Q: The target is an aryl-sulfate sulfotransferase from an Alphaproteobacteria bacterium.

Target sequence: MPGPIKRSVTLSGHRTSISLEADFWAALQDIAAKQQQSVSTLITEIDRQRSLGDDQTPGLSSAIRLFVLHYYRNRVEDHSQDPDRQFMRNDQGN

Starting minibinder: MVEVEFRSEKGRVFRYRVDEKEADRLRNIFYIAASAQRVSAPAEFRGGKLVSVMLRIDDDLYIVRFRELPQ

Computed backbone of the complex, before any changes:
């Protein structure tokens, strides 16, 4: 299993180093793309919500992992927006 | 298709369906997350694929299961 990958991001005017496994970076990229925002913007929002939690706040990498888990637990099936009927043909080469 | 189910000890249940490729990606993500949380409950594998794992999300502990659906 590959280890964490360290990347620097600018948050609220200062640079912060974040270490996440490749699958978590890919998940962030996917989530950000679906929300039409950059990974940096998404992490900034996660950090902002995390900072509301004082001394019991987990580190930023842990907060990001929890965000990704929360996202995939609370995922709404796309067919409620009729994606199966409308987009079921997208991967069929229409 | 693969059904992904989150079931908490407090009775909350979340279910959705993903294709095999997405299921494999989620298996990796959830296994990595469980390892990082040091949850003592073991992950379960069948045929080399993760079929269940325990994850802590917020204050709840969930059993996450992957179930192959008939086509």
């Amino acid at each position: 299993m590959p280890g964490p990958i360290k990347r620097s991001v600018t948050l609220s005017g200062h640079r912060t180093s974040i270490s996440l496994e490749a699958d978590f970076w890919a998940a962030l990229q996917d989530i950000a793309a679906k929300q039409q925002q950059s990974v940096s913007t998404l992490i900034t929002e996660i950090d902002r919500q995390r900072s509301l939690g004082d001394d019991q706040t987990p580190g930023l990498s842990s907060a990001i992992r929890l965000f990704v888990l929360h996202y995939y637990r609370n995922r709404v099936e796309d067919h409620s927006q009729d994606p199966d009927r409308q987009f079921m043909r997208n991967d069929q080469g229409n | 298709m693969v059904e992904v189910e989150f079931r908490s000890e407090k009775g909350r249940v979340f279910r959705y369906r993903v294709d095999e490729k997405e299921a494999d990606r989620l298996r990796n993500i959830f296994y990595i997350a469980a390892s990082a949380q040091r949850v003592s409950a073991p992950a379960e594998f069948r045929g080399g694929k993760l079929v269940s794992v325990m994850l802590r999300i917020d204050d709840d502990l969930y059993i996450v299961r992957f179930r192959e659906l008939p086509q």

A: All structures here are computed, and every statement about binding is a prediction from those models, not a measurement.

Q: What does R56Y/D58Q do, in the binder's fourth strand and the following loop?

A: It is predicted to destabilize the complex. Position 56 only grazes target L69 with either side chain. Binder D58 forms a hydrogen bond with target H70 and a salt bridge with target R73, and neutral glutamine keeps the former but loses the latter. The missing charge is a plausible cause, though the changes come together and binder F6 and Y16 also lose packing against target Y72.

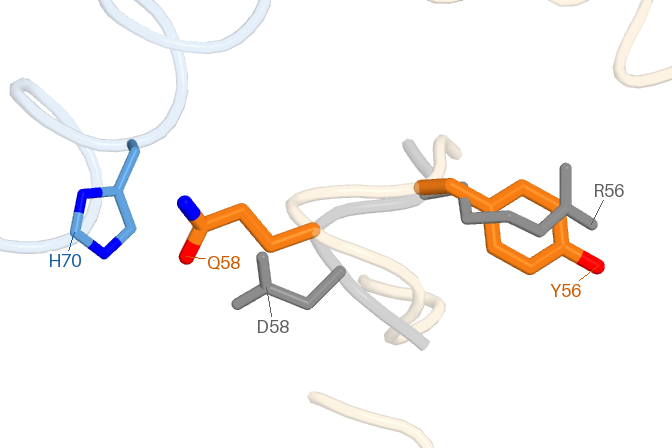
R56Y/D58Q near target H70, with the old binder overlaid on the new pose; old side chains are gray, new ones orange and target residues blue. Only one of the repeated predictions is pictured each time, with dashes for its possible hydrogen bonds; only those that persist from model to model count as bonds in the text.

Q: And R12K, in the second strand?

A: Predicted binding is about the same. Binder R12 lies near the like charge of target R73, whereas lysine makes no lasting contact. Elsewhere, the salt bridge from binder R25 to target D30 disappears. The starting design remains the parent.

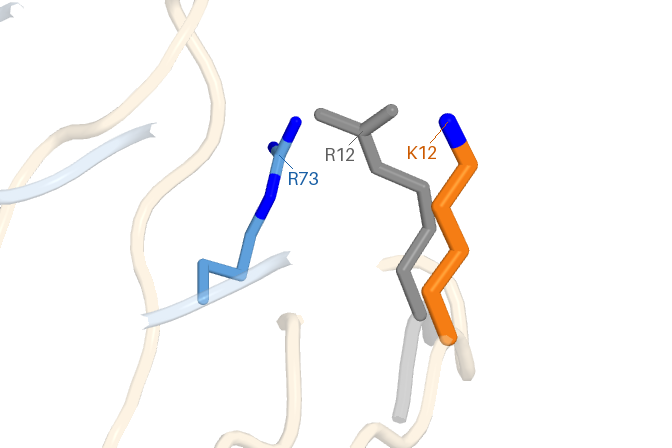
R12K beside target R73.

Q: What about R25W, in the first helix?

A: Predicted affinity falls sharply, and the variant has no reliable modelled pose. Tryptophan cannot replace the salt bridge to target D30, but R12K loses that bridge at no evident cost, so the bulky ring may be the greater problem.

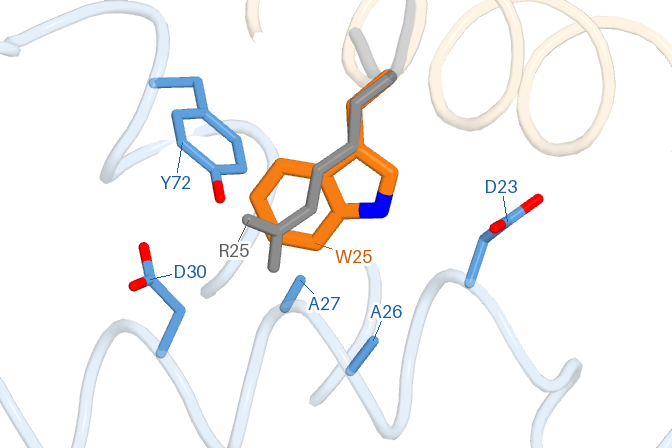
R25W overlaid on the parent's pose, near target D23, A27, D30 and Y72.

Q: How does I57L fare, in the fourth strand?

A: It is predicted to stabilize the complex, and this variant becomes the parent. Both side chains rest against target L69, H70 and R73, so the contacts alone do not explain the gain. Leucine branches farther from the backbone and may fit this helical surface better.

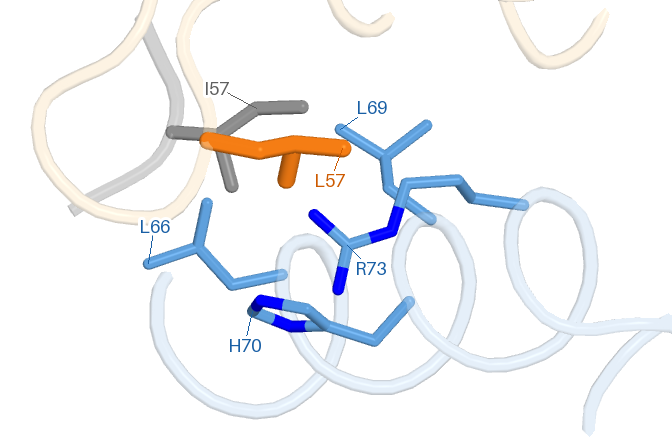
I57L among target L66, L69, H70 and R73.

Q: What happens with F6W, in the first strand?

A: Predicted affinity holds steady. The larger ring keeps phenylalanine's contacts with target Y72 and R73 and also reaches L69, while binder I32 loses touch with target D23. There seems to be room for tryptophan but no net benefit, and it is not kept.

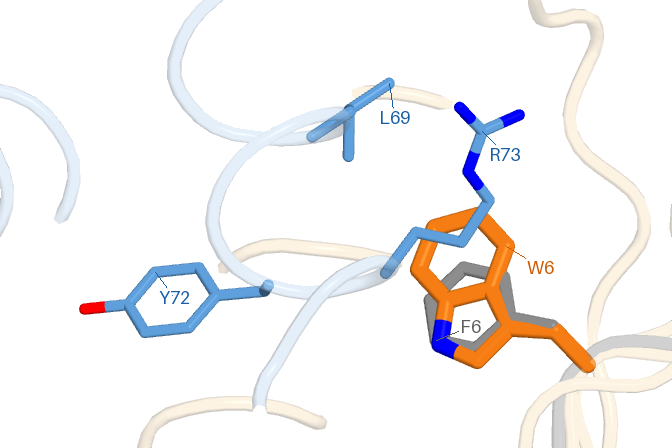
F6W with target L69, Y72 and R73, the old binder overlaid on the new pose.

Q: And E22D, in the first helix?

A: Predicted binding is weaker. Binder E22 forms a salt bridge with target R75, which aspartate hardly reaches, and the binder shifts on the target. Since the charge is unchanged, glutamate's extra length probably matters.

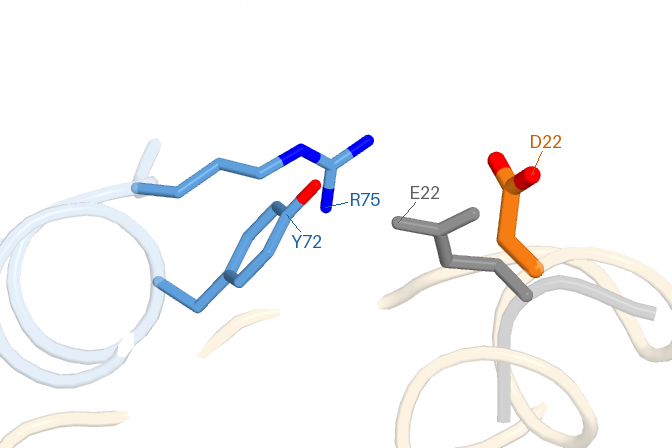
E22D near target Y72 and R75.

Q: What comes of F14Y/F66L, in the second and fifth strands?

A: Predicted stability is essentially unchanged, so the parent stays. Binder Y14 lies against target R73, as phenylalanine does, and adds a contact with target R89 as the pose moves. Binder position 66 has no consistent contact with either side chain.

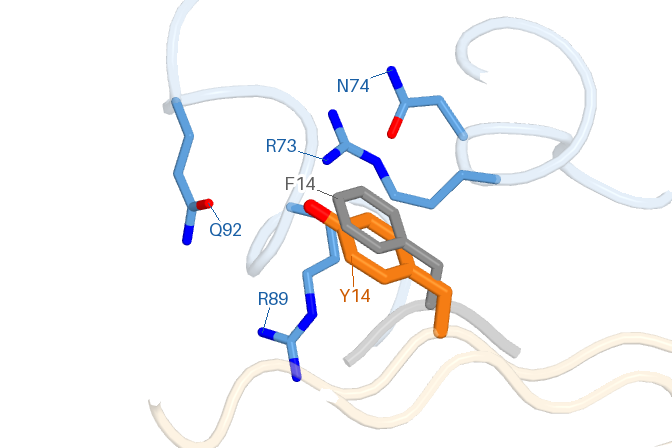
F14Y with target R73, N74, R89 and Q92.

Q: What does L55V do, in the fourth strand?

A: It leaves predicted affinity about level and is not adopted. The shorter valine gives up leucine's contact with target L69. The binder repositions, with its Y16 meeting target V76 and its N28 hydrogen bonding to target D23, which may compensate.

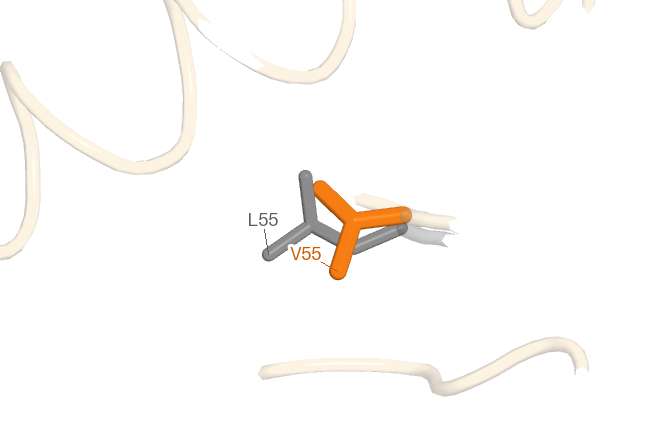
L55V with the old binder overlaid on the new pose and no target residue close enough to show.

Q: How about F14I/L57V?

A: Again predicted binding is similar, and the parent stands. Binder I14 still touches target R73, so a ring seems unnecessary there. Binder V57 keeps target H70 and R73 but loses L69. In the shifted pose, new contacts from the first helix to target D23 and V68 may offset that loss.

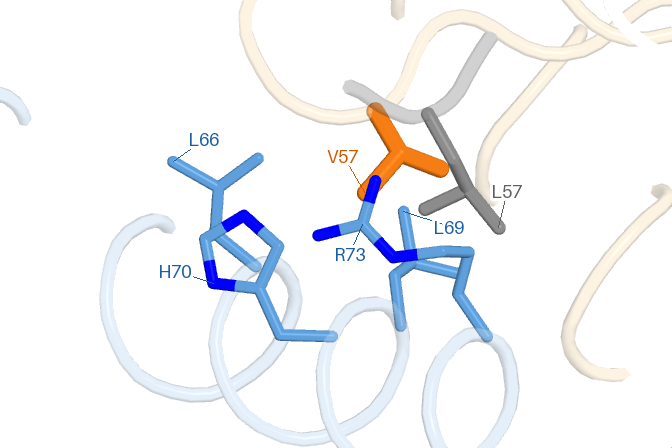
L57V among target L66, L69, H70 and R73.

Q: And F6Y?

A: This change is predicted to destabilize the complex. Tyrosine keeps target R73 but loses Y72. The pose shifts, also separating binder F30 from target Y72 and binder L55 from target L69, despite new contacts elsewhere. Because the larger tryptophan is tolerated, the likely trouble is a polar hydroxyl at the tip of the ring, in a largely hydrophobic cluster.

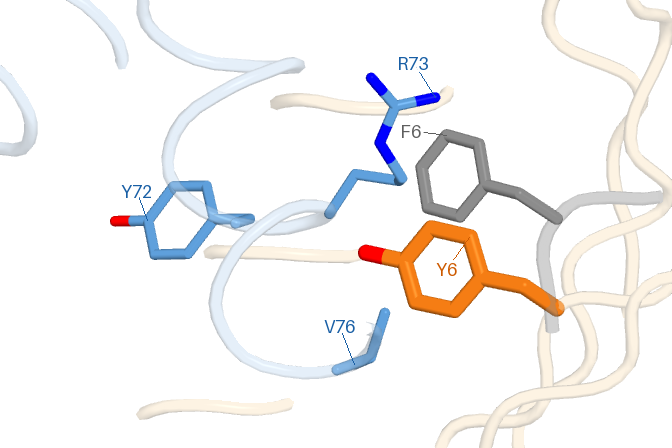
F6Y near target Y72, R73 and V76.

Q: What about L26F/D58E, in the first helix and the loop after the fourth strand?

A: Predicted binding is far weaker, with no trustworthy placement of the binder. In the parent, L26 nestles against target Y72, and D58 engages target H70 and R73. Both replacements keep their chemical character but are larger, so crowding or misalignment is possible. Neither can be blamed alone.

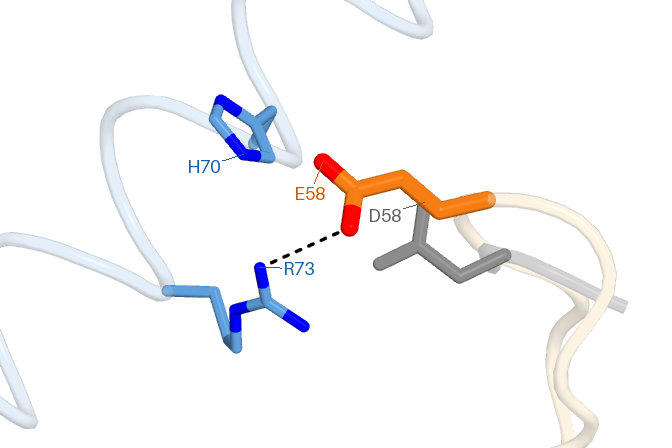
D58E beside target H70 and R73.

Q: What does Y31T do, in the first helix?

A: It makes no clear difference to predicted affinity and is not carried forward. Binder Y31 touches target M1 at the end of the chain, and the smaller threonine does not, suggesting that this contact contributes little.

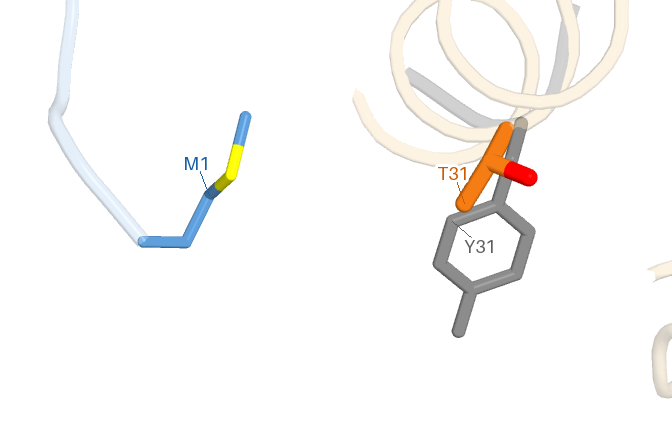
Y31T near target M1.

Q: And F30I/L55R?

A: The pair is predicted to destabilize the complex severely, and no dependable pose emerges. In the parent, F30 covers target L69 and Y72, and L55 also meets L69. The variant removes an aromatic ring and brings a charge toward this hydrophobic patch, near target R65 and R73. Either change could be responsible.

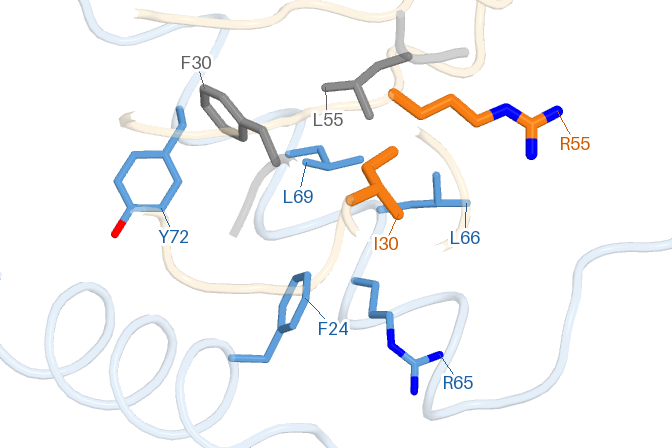
F30I/L55R overlaid on the parent's pose, near target F24, R65, L66, L69 and Y72.

Q: How does Q37W fare, farther along the first helix?

A: Predicted binding hardly changes, and the parent is retained. Glutamine only brushes target L66 and L69, and tryptophan finds no stable contact. Elsewhere, binder N28 gains a hydrogen bond to target D23 while binder L55 loses target L69.

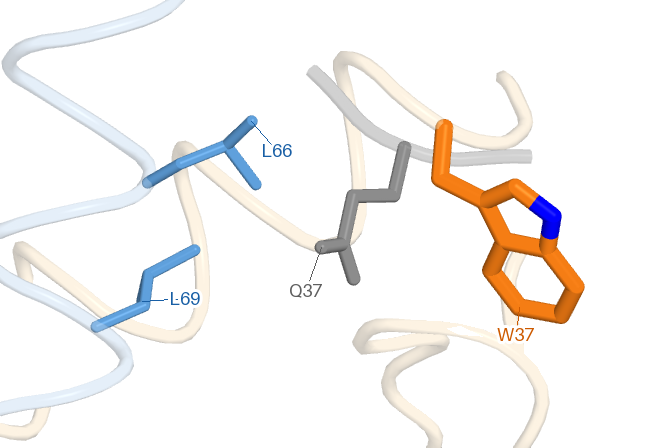
Q37W near target L66 and L69.

Q: What happens with L57G?

A: Predicted affinity falls steeply, and the binder can no longer be placed with confidence. Glycine removes the side chain that spans target L69, H70 and R73, and may also loosen the strand. With isoleucine, leucine and valine all workable, this position appears to need hydrophobic bulk.

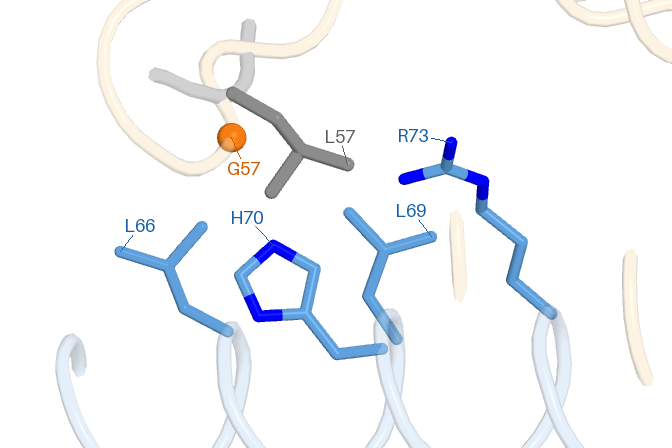
L57G among target L66, L69, H70 and R73.

Q: And G11M, in the second strand?

A: The predicted effect is neutral, so glycine stays. Neither residue makes sustained contact with the target, which probably leaves methionine nothing to contribute.

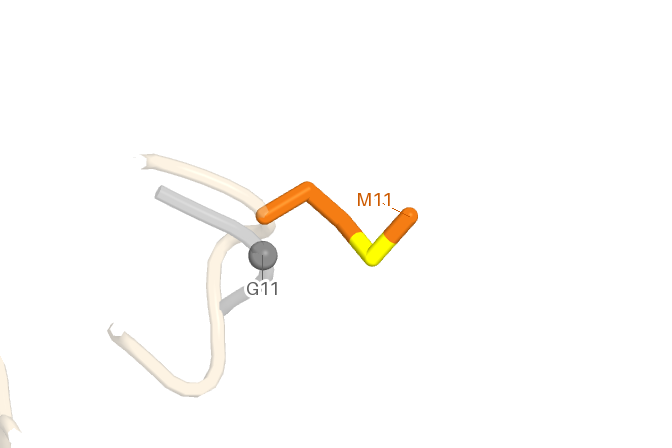
G11M, with no target residue close enough to show.

Q: What about S35F, in the first helix?

A: Predicted binding is stronger, and this variant becomes the parent. Serine has no regular partner, whereas phenylalanine lightly touches target M1, and binder I32 gains contact with M1 too. A hydrophobic rim around that methionine may help, although such light contact explains the gain only in part.

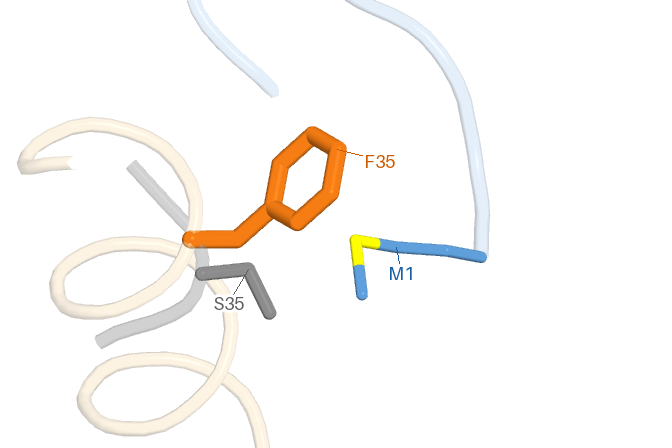
S35F beside target M1.

Q: What does F14Y/A36L do, in the second strand and first helix?

A: Predicted affinity rises, and both changes are kept. Binder position 14 still lies against target R73 and position 36 against target R65, while binder L55 loses target L69. Leucine could cover more of the arginine's nonpolar stem than alanine does. F14Y gives no gain alongside F66L, which hints at A36L, but neither change is tested alone.

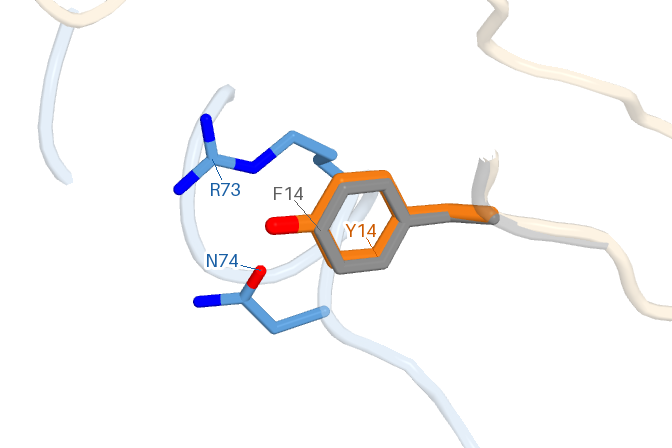
F14Y with target R73 and N74, the old binder overlaid on the new pose.

Q: Which design is best overall?

A: The one carrying F14Y/S35F/A36L/I57L. Its predicted binding is far stronger than the starting design's, and its interface is modelled with confidence.

Final sequence: MVEVEFRSEKGRVYRYRVDEKEADRLRNIFYIAAFLQRVSAPAEFRGGKLVSVMLRLDDDLYIVRFRELPQ

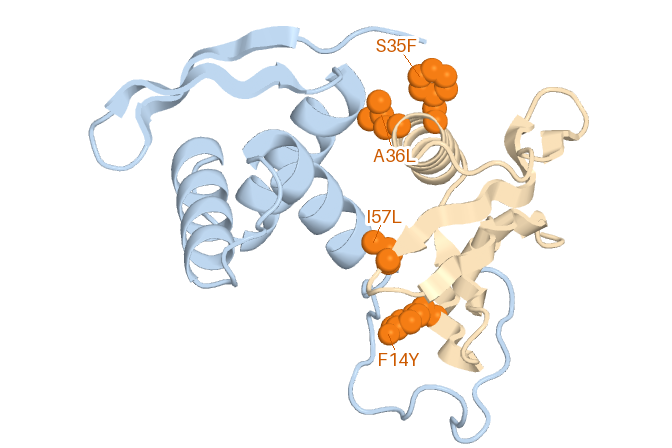
The final complex, with the target pale blue, the binder pale orange and the changed side chains as orange spheres.

Q: What does this target want from a binder?

A: The predictions favor hydrophobic cover for the target helix bearing L69, H70, Y72 and R73. That comes from leucine at binder 57, phenylalanine or tryptophan at 6, and binder L26, F30 and A33. Binder Y16 and Y62 add hydrogen bonds to the target's Y72 backbone and R73, respectively.

Around this core, the models favor acids that reach the target's arginines: binder E22 for R75 and, less certainly, D58 for R73. Binder I29 and I32 cover target D23 and F24, and the best design adds F35 by target M1 and L36 by target R65. Binder positions 11, 12, 14, 31 and 37 tolerate the changes tried.

The predictions argue against glycine at binder 57, tyrosine at 6, aspartate at 22 and tryptophan at 25, and against the pairs R56Y/D58Q, L26F/D58E and F30I/L55R. Even among similar side chains, length and shape can decide the predicted fit.